User: What is the target, and where does the binder sit on it?

The target sequence is: MQLEKELDIAEISAALHPKRRIVVLQREDGLYTYAEQYHYVSHYEGKIIAEGWATLPSDDIFSTSEIAETEGRAAFSRRYGVAY

The starting binder sequence is: SPEIVREFIRLAKEGEELERRIGELVERLKKIGKAQAFLDSYPPAAKFFMAFSAVVEGEPPSEEAVRMLYGLVHHFKDQLAEAEERAAEEERRQ

Reply: The target is Immunity protein 35 domain-containing protein, or possibly one domain of it. Its site spans strands bearing Arg20, Tyr38, Tyr40 and Tyr44, and loops bearing His17, Pro57 and Asp59. The 94-residue minibinder meets it mainly through its second and fourth helices. All structures and effects on binding here come from computer prediction, not from laboratory measurement.

User: The first trial is p.Glu82Ala. Binder Glu82 forms a salt bridge with target Arg20, rests on Leu56 and lies near the like-charged Glu36. Is the variant predicted to bind less or more avidly than the starting design?

Reply: Far less avidly, so the start remains the running best. No reliable pose emerges. Alanine has neither the charge nor the reach to pair with target Arg20, which probably explains the loss.

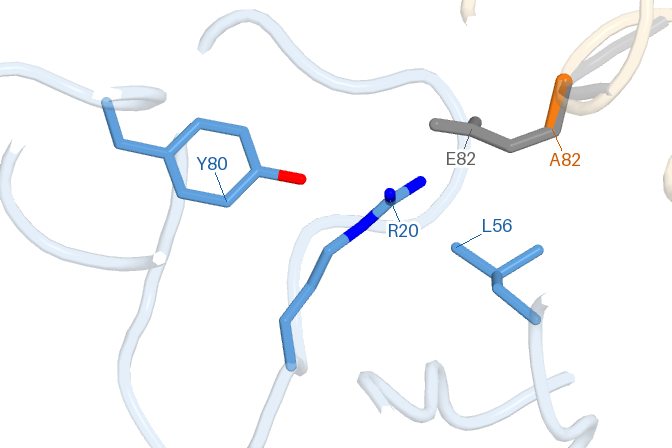
Binder swap p.Glu82Ala is overlaid on the earlier pose, with the old side chain gray, the new one orange, and target Arg20, Leu56 and Tyr80 blue. Here and below, any dashes link polar atoms that lie close in one sampled model; the text goes by what most predictions agree on, which may be fewer bonds.

User: Take p.Phe38Asp with p.Tyr70Glu. Binder Phe38 grazes target Pro57, while Tyr70 lies against target Tyr44 and Ile49 and hydrogen-bonds to the His43 backbone. Is the predicted effect on affinity positive, negative or null?

Reply: Strongly negative, and the binder's placement becomes uncertain. Acids are costly to strip of water and probably suit these largely nonpolar surfaces poorly, though neither swap can be blamed alone.

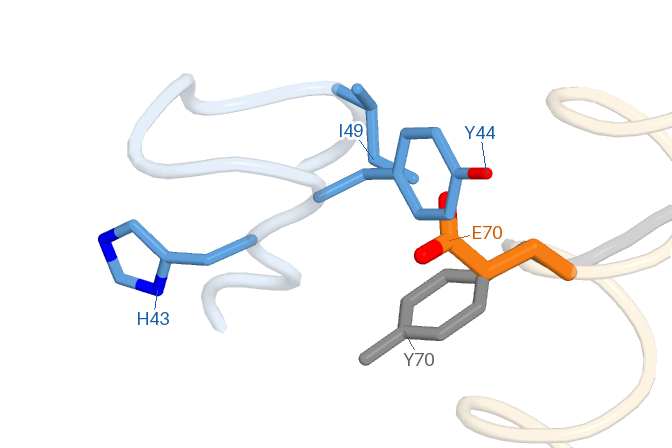
Binder swap p.Tyr70Glu is overlaid on the earlier pose beside target His43, Tyr44 and Ile49.

User: Binder Glu7 brushes target Tyr44, and binder Gln79 touches target Ala54 and shares a backbone hydrogen bond with Tyr38. Describe the change in predicted affinity from p.Glu7Phe with p.Gln79Ser.

Reply: It falls sharply, with no dependable pose. Serine may be too short to fill the space against the target's strands, but the new phenylalanine could also contribute.

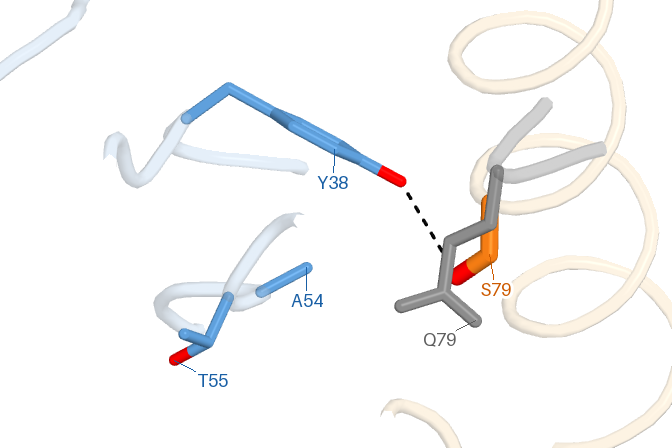
Binder swap p.Gln79Ser appears with target Tyr38, Ala54 and Thr55.

User: Binder Asp78 leans on target His17 and hydrogen-bonds to it. Is the p.Asp78Val variant modelled as stronger or weaker than the running best?

Reply: Much weaker, and its contacts cannot be read with confidence. Valine's side chain cannot hydrogen-bond, so the target histidine plausibly prefers a polar neighbor.

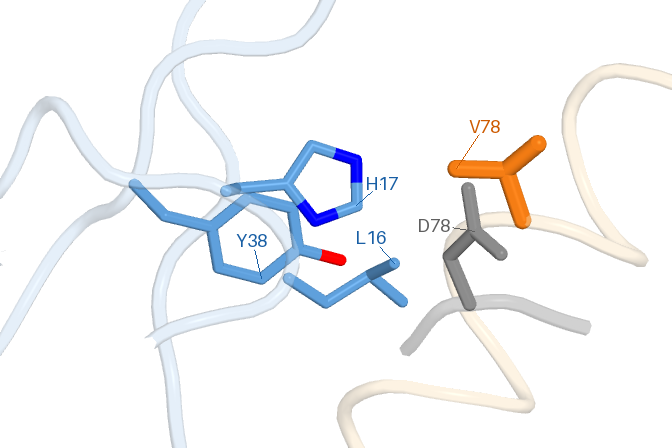
Binder swap p.Asp78Val appears with target Leu16, His17 and Tyr38.

User: Binder His75 rests on target Tyr40. Binder Arg86 forms a salt bridge with target Glu36, hydrogen-bonds to Tyr80, and sits near the target's positive Arg20 and Arg79, touching the latter. Briefly: p.His75Leu plus p.Arg86Glu, and predicted binding?

Reply: The pair impairs it severely, leaving no trustworthy pose. Losing a ring against target Tyr40 and placing an acid near target Glu36 could both cost something.

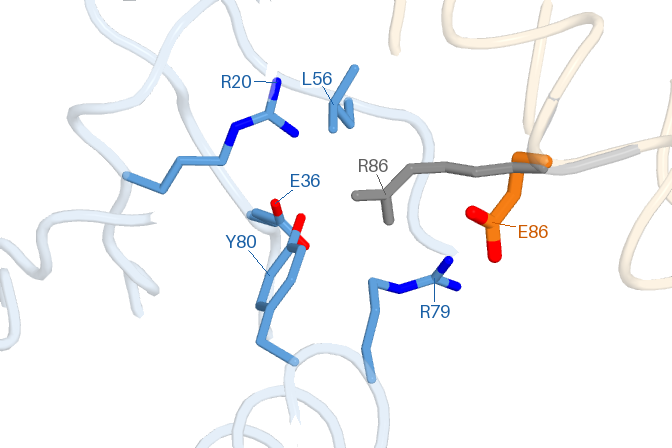
Binder swap p.Arg86Glu is overlaid on the earlier pose among target Arg20, Glu36, Leu56, Arg79 and Tyr80.

User: Binder Val66 only just reaches target Tyr44. Would you tell me whether p.Val66Ala is expected to bind less or more avidly than the running best?

Reply: Less avidly, without a settled pose. So faint a contact hardly explains the result, although valine may help support the surrounding packing.

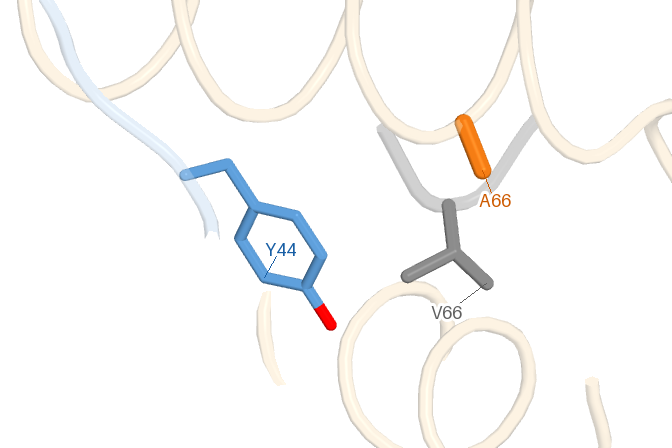
Binder swap p.Val66Ala appears beside target Tyr44.

User: Binder Lys34 and Ala37 both touch target Asp59, the lysine forming a salt bridge. Is the computed effect of p.Lys34Asn with p.Ala37Arg on affinity positive, negative or null?

Reply: Negative, and the docking is uncertain. Asparagine gives up the charge pairing, and arginine may be too bulky for alanine's place. The trial does not separate the two.

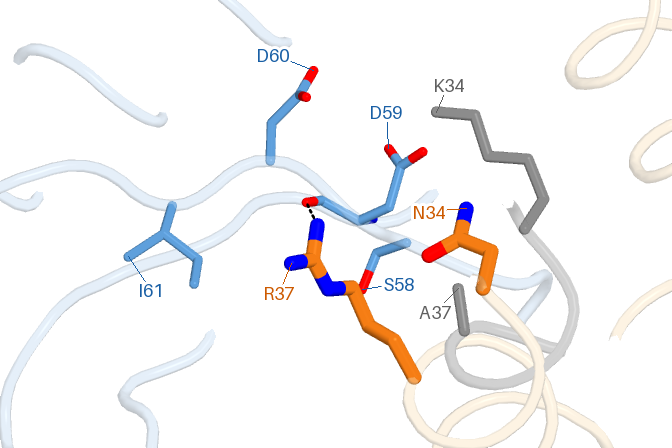
Binder swaps p.Lys34Asn and p.Ala37Arg appear with target Ser58, Asp59, Asp60 and Ile61.

User: Binder Arg67 and Tyr70 cover target Tyr44 and Ile49, while binder Glu82 pairs with target Arg20. How does predicted affinity change with p.Arg67Met, p.Tyr70Met and p.Glu82Tyr?

Reply: It falls steeply, and no convincing complex forms. Losing the binder's Glu82 might suffice, judging by the alanine variant, but the methionines may share responsibility.

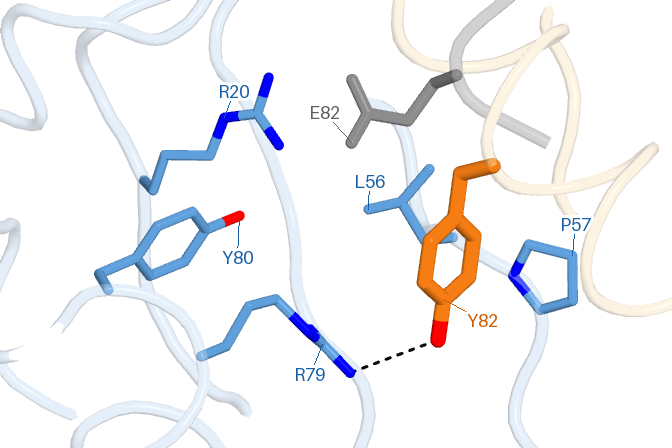
Binder swap p.Glu82Tyr appears with target Arg20, Leu56, Pro57, Arg79 and Tyr80.

User: Now p.His75Leu comes alone, replacing the ring that rests on target Tyr40. Is this a stronger or weaker binder in the prediction?

Reply: Weaker, again with an unreliable pose. A flat ring probably fits that tyrosine better than a branched chain does. The drop is smaller than with p.Arg86Glu included, suggesting that swap adds harm of its own.

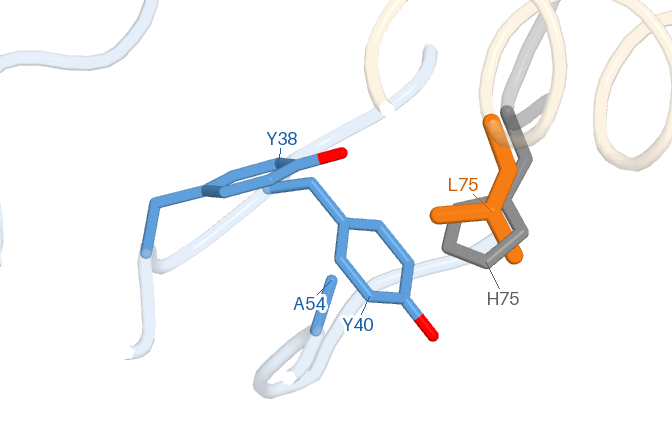
Binder swap p.His75Leu appears with target Tyr38, Tyr40 and Ala54.

User: Binder Tyr70 contacts target His43, Tyr44 and Ile49, and binder Gln79 contacts target Tyr38 and Ala54. In brief: p.Tyr70Leu with p.Gln79His, and predicted binding?

Reply: The pair improves it, and both swaps enter the running best. Binder His79 hydrogen-bonds to target Tyr38 and nestles against both Tyr38 and Tyr40, while binder Leu70 keeps only target Tyr44. Binder His75 gains a hydrogen bond to target Ser42 and contact with Ala50, but binder Ala37 and Arg67 lose their packing. A ring beside the target's tyrosines may outweigh those losses, though neither swap is isolated.

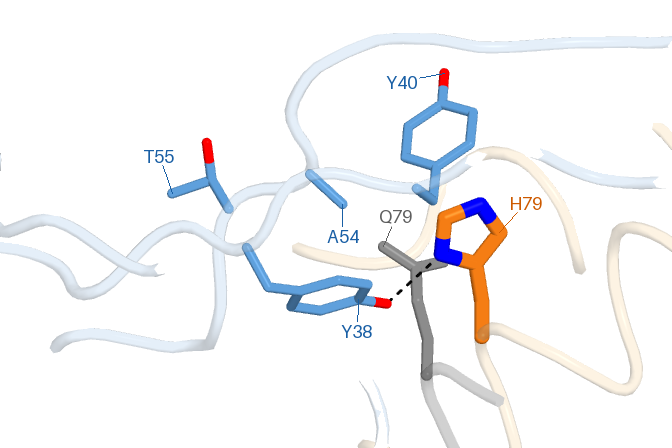
Binder swap p.Gln79His appears with target Tyr38, Tyr40, Ala54 and Thr55.

User: In this design, binder Lys34 pairs with target Asp59, binder Tyr42 has no steady partner, and binder Leu70 touches target Tyr44. With p.Lys34Gln, p.Tyr42Glu and p.Leu70Lys, is it predicted to bind less or more avidly?

Reply: Less avidly. The pose shifts, bringing binder Phe38 onto target Pro57. Binder Gln34 touches target Asp59, Glu42 makes a backbone-to-backbone hydrogen bond with target Thr55, and Lys70 touches and hydrogen-bonds to target Tyr44. These gains may not repay a lost salt bridge and a charge placed on an aromatic patch.

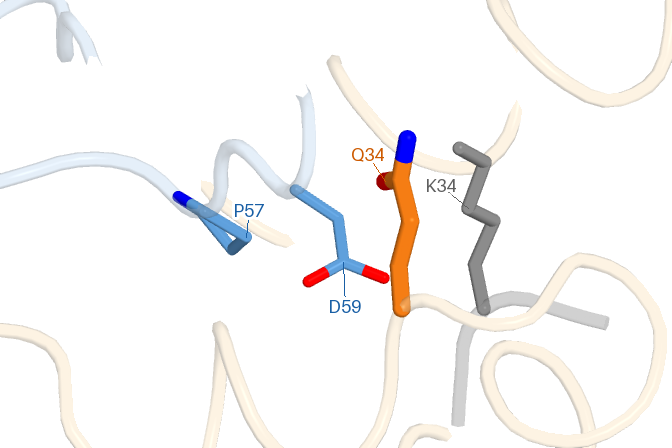
Binder swap p.Lys34Gln appears with target Pro57 and Asp59.

User: The swap p.Leu70Arg changes only that leucine on target Tyr44. Is its modelled effect on affinity positive, negative or null?

Reply: Strongly negative. Arginine still lies against target Tyr44, so the contacts do not explain the drop. The patch may simply favor an uncharged partner.

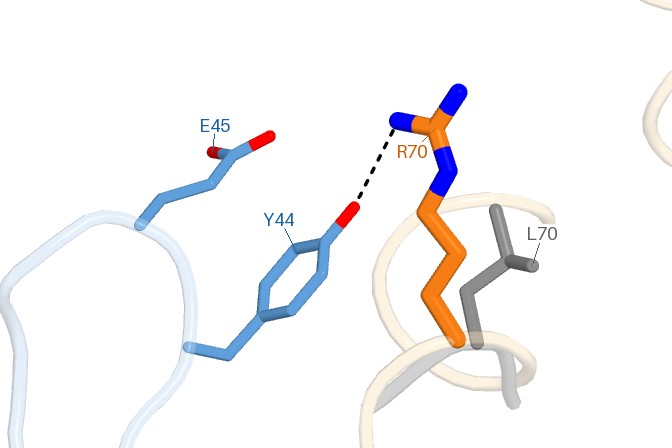
Binder swap p.Leu70Arg appears with target Tyr44 and Glu45.

User: Consider p.Leu70Tyr, p.His75Phe and p.Arg86Trp. Binder Leu70 touches target Tyr44, and His75 meets target Tyr40, Ser42 and Ala50. Binder Arg86 engages target Glu36, Leu56, Arg79 and Tyr80, close to Arg20. Describe the change in predicted affinity.

Reply: It rises, and all three swaps join His79 in the running best. The restored Tyr70 covers target Tyr44 and Ile49, Phe75 rests on target Tyr40, and Trp86 lies against target Pro57. Binder Ala37 also regains target Asp59. Aromatic packing and less repulsion from the target's arginines plausibly outweigh the lost polar bonds, but no single swap can take the credit.

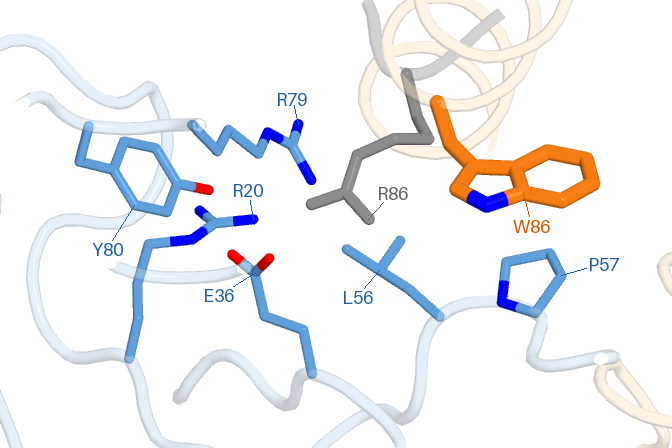
Binder swap p.Arg86Trp appears with target Arg20, Glu36, Leu56, Pro57, Arg79 and Tyr80.

User: Binder Glu82 now touches target Leu16, His17 and Tyr38, with a hydrogen bond to His17 and a salt bridge to Arg20. Is p.Glu82Asp expected to bind more strongly or weakly than the running best?

Reply: Far more weakly. Aspartate keeps the hydrogen bond, the salt bridge and contact with target Tyr38, but loses the packing against target Leu16 and His17. Charge alone seems insufficient, and glutamate's extra methylene probably allows a closer fit.

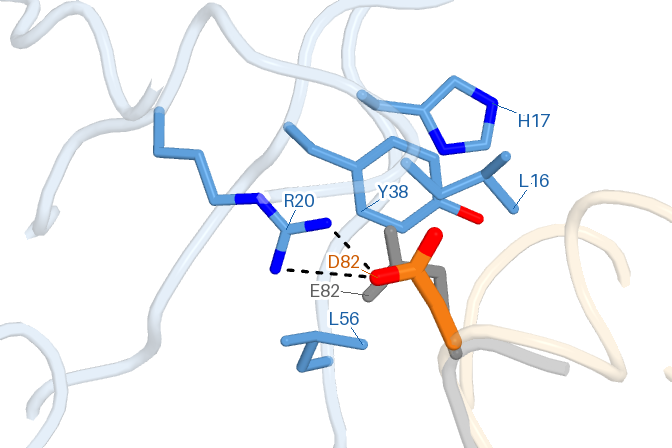
Binder swap p.Glu82Asp appears with target Leu16, His17, Arg20, Tyr38 and Leu56.

User: Binder Ala37 touches target Asp59, Ser41 touches target Pro57, and Glu82 holds target His17 and Arg20. Briefly: p.Ala37Glu, p.Ser41Arg and p.Glu82Phe, and predicted binding?

Reply: They impair it greatly, and no credible pose remains. Phenylalanine cannot replace glutamate's polar bonds, binder Glu37 may repel target Asp59, and arginine may crowd target Pro57. Their separate shares are unknown.

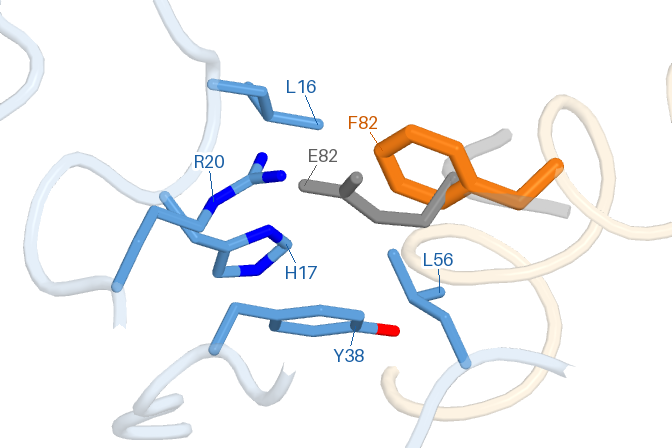
Binder swap p.Glu82Phe appears with target Leu16, His17, Arg20, Tyr38 and Leu56.

User: Tyr42, in a binder loop, currently rests on target Pro57. Is the p.Tyr42Met variant predicted to bind less or more avidly?

Reply: More avidly, so it becomes the running best. Methionine makes no lasting target contact, and binder His79 loses its packing against target Tyr38. The contacts leave this gain unexplained.

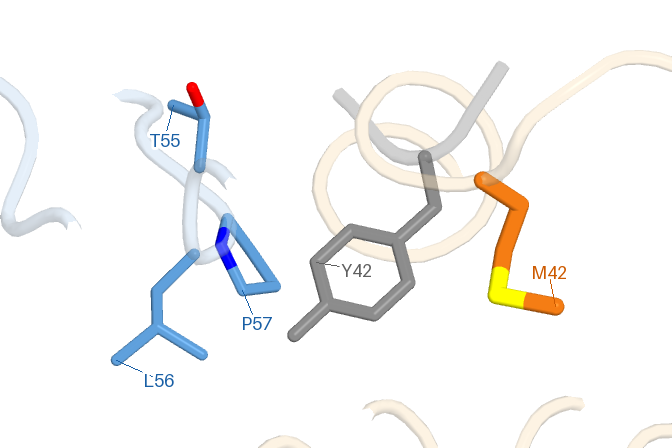
Binder swap p.Tyr42Met appears with target Thr55, Leu56 and Pro57.

User: Binder His74 skims target Ser42. Is the effect of p.His74Gln on predicted affinity positive, negative or null?

Reply: About null, and the running best keeps His74. Glutamine touches target Ser42 just as lightly, suggesting that either polar side chain suits this edge position.

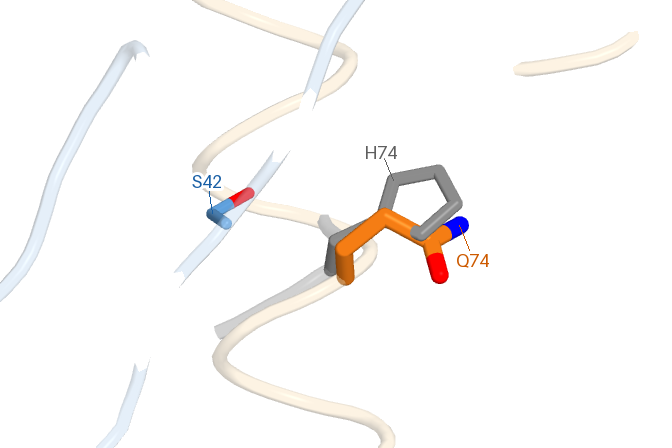
Binder swap p.His74Gln appears beside target Ser42.

User: Which design is best overall?

Reply: The one carrying p.Tyr42Met, p.His75Phe, p.Gln79His and p.Arg86Trp. It is predicted to bind far better than the start, with a confidently modelled interface.

Its sequence is: SPEIVREFIRLAKEGEELERRIGELVERLKKIGKAQAFLDSMPPAAKFFMAFSAVVEGEPPSEEAVRMLYGLVHFFKDHLAEAEEWAAEEERRQ

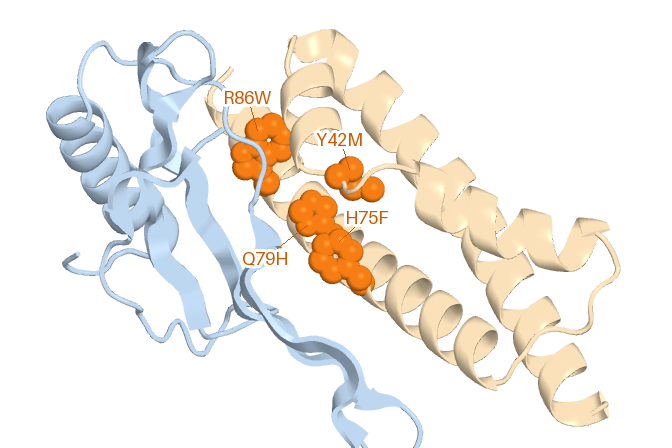
The whole final complex shows the target in pale blue and the binder in pale orange, with side chains that differ from the start as orange spheres.

User: What does this target want from a binder?

Reply: The predictions favor a fourth helix that combines well-placed acids with rings. The clearest preference is glutamate at binder position 82, reaching target Leu16, His17, Arg20 and Tyr38, where even aspartate falls far short. Binder Asp78 is preferred to valine beside target His17.

The favored rings are binder Tyr70 on target Tyr44 and Ile49, Phe75 on target Tyr40 and Ala54, His79 hydrogen-bonded to target Tyr38, and Trp86 on target Pro57, although their support comes mostly from combined swaps. On the second helix, the best design keeps Lys34 and a small Ala37 at target Asp59, with Phe38 and Ser41 at target Pro57. Binder Met42 and Val66 are also favored despite little direct contact.

The predictions argue against replacing binder Glu82, putting leucine at position 75 or placing a charge at 70, especially arginine. More tentatively, they disfavor an acid at binder position 86 and long charged side chains at 37.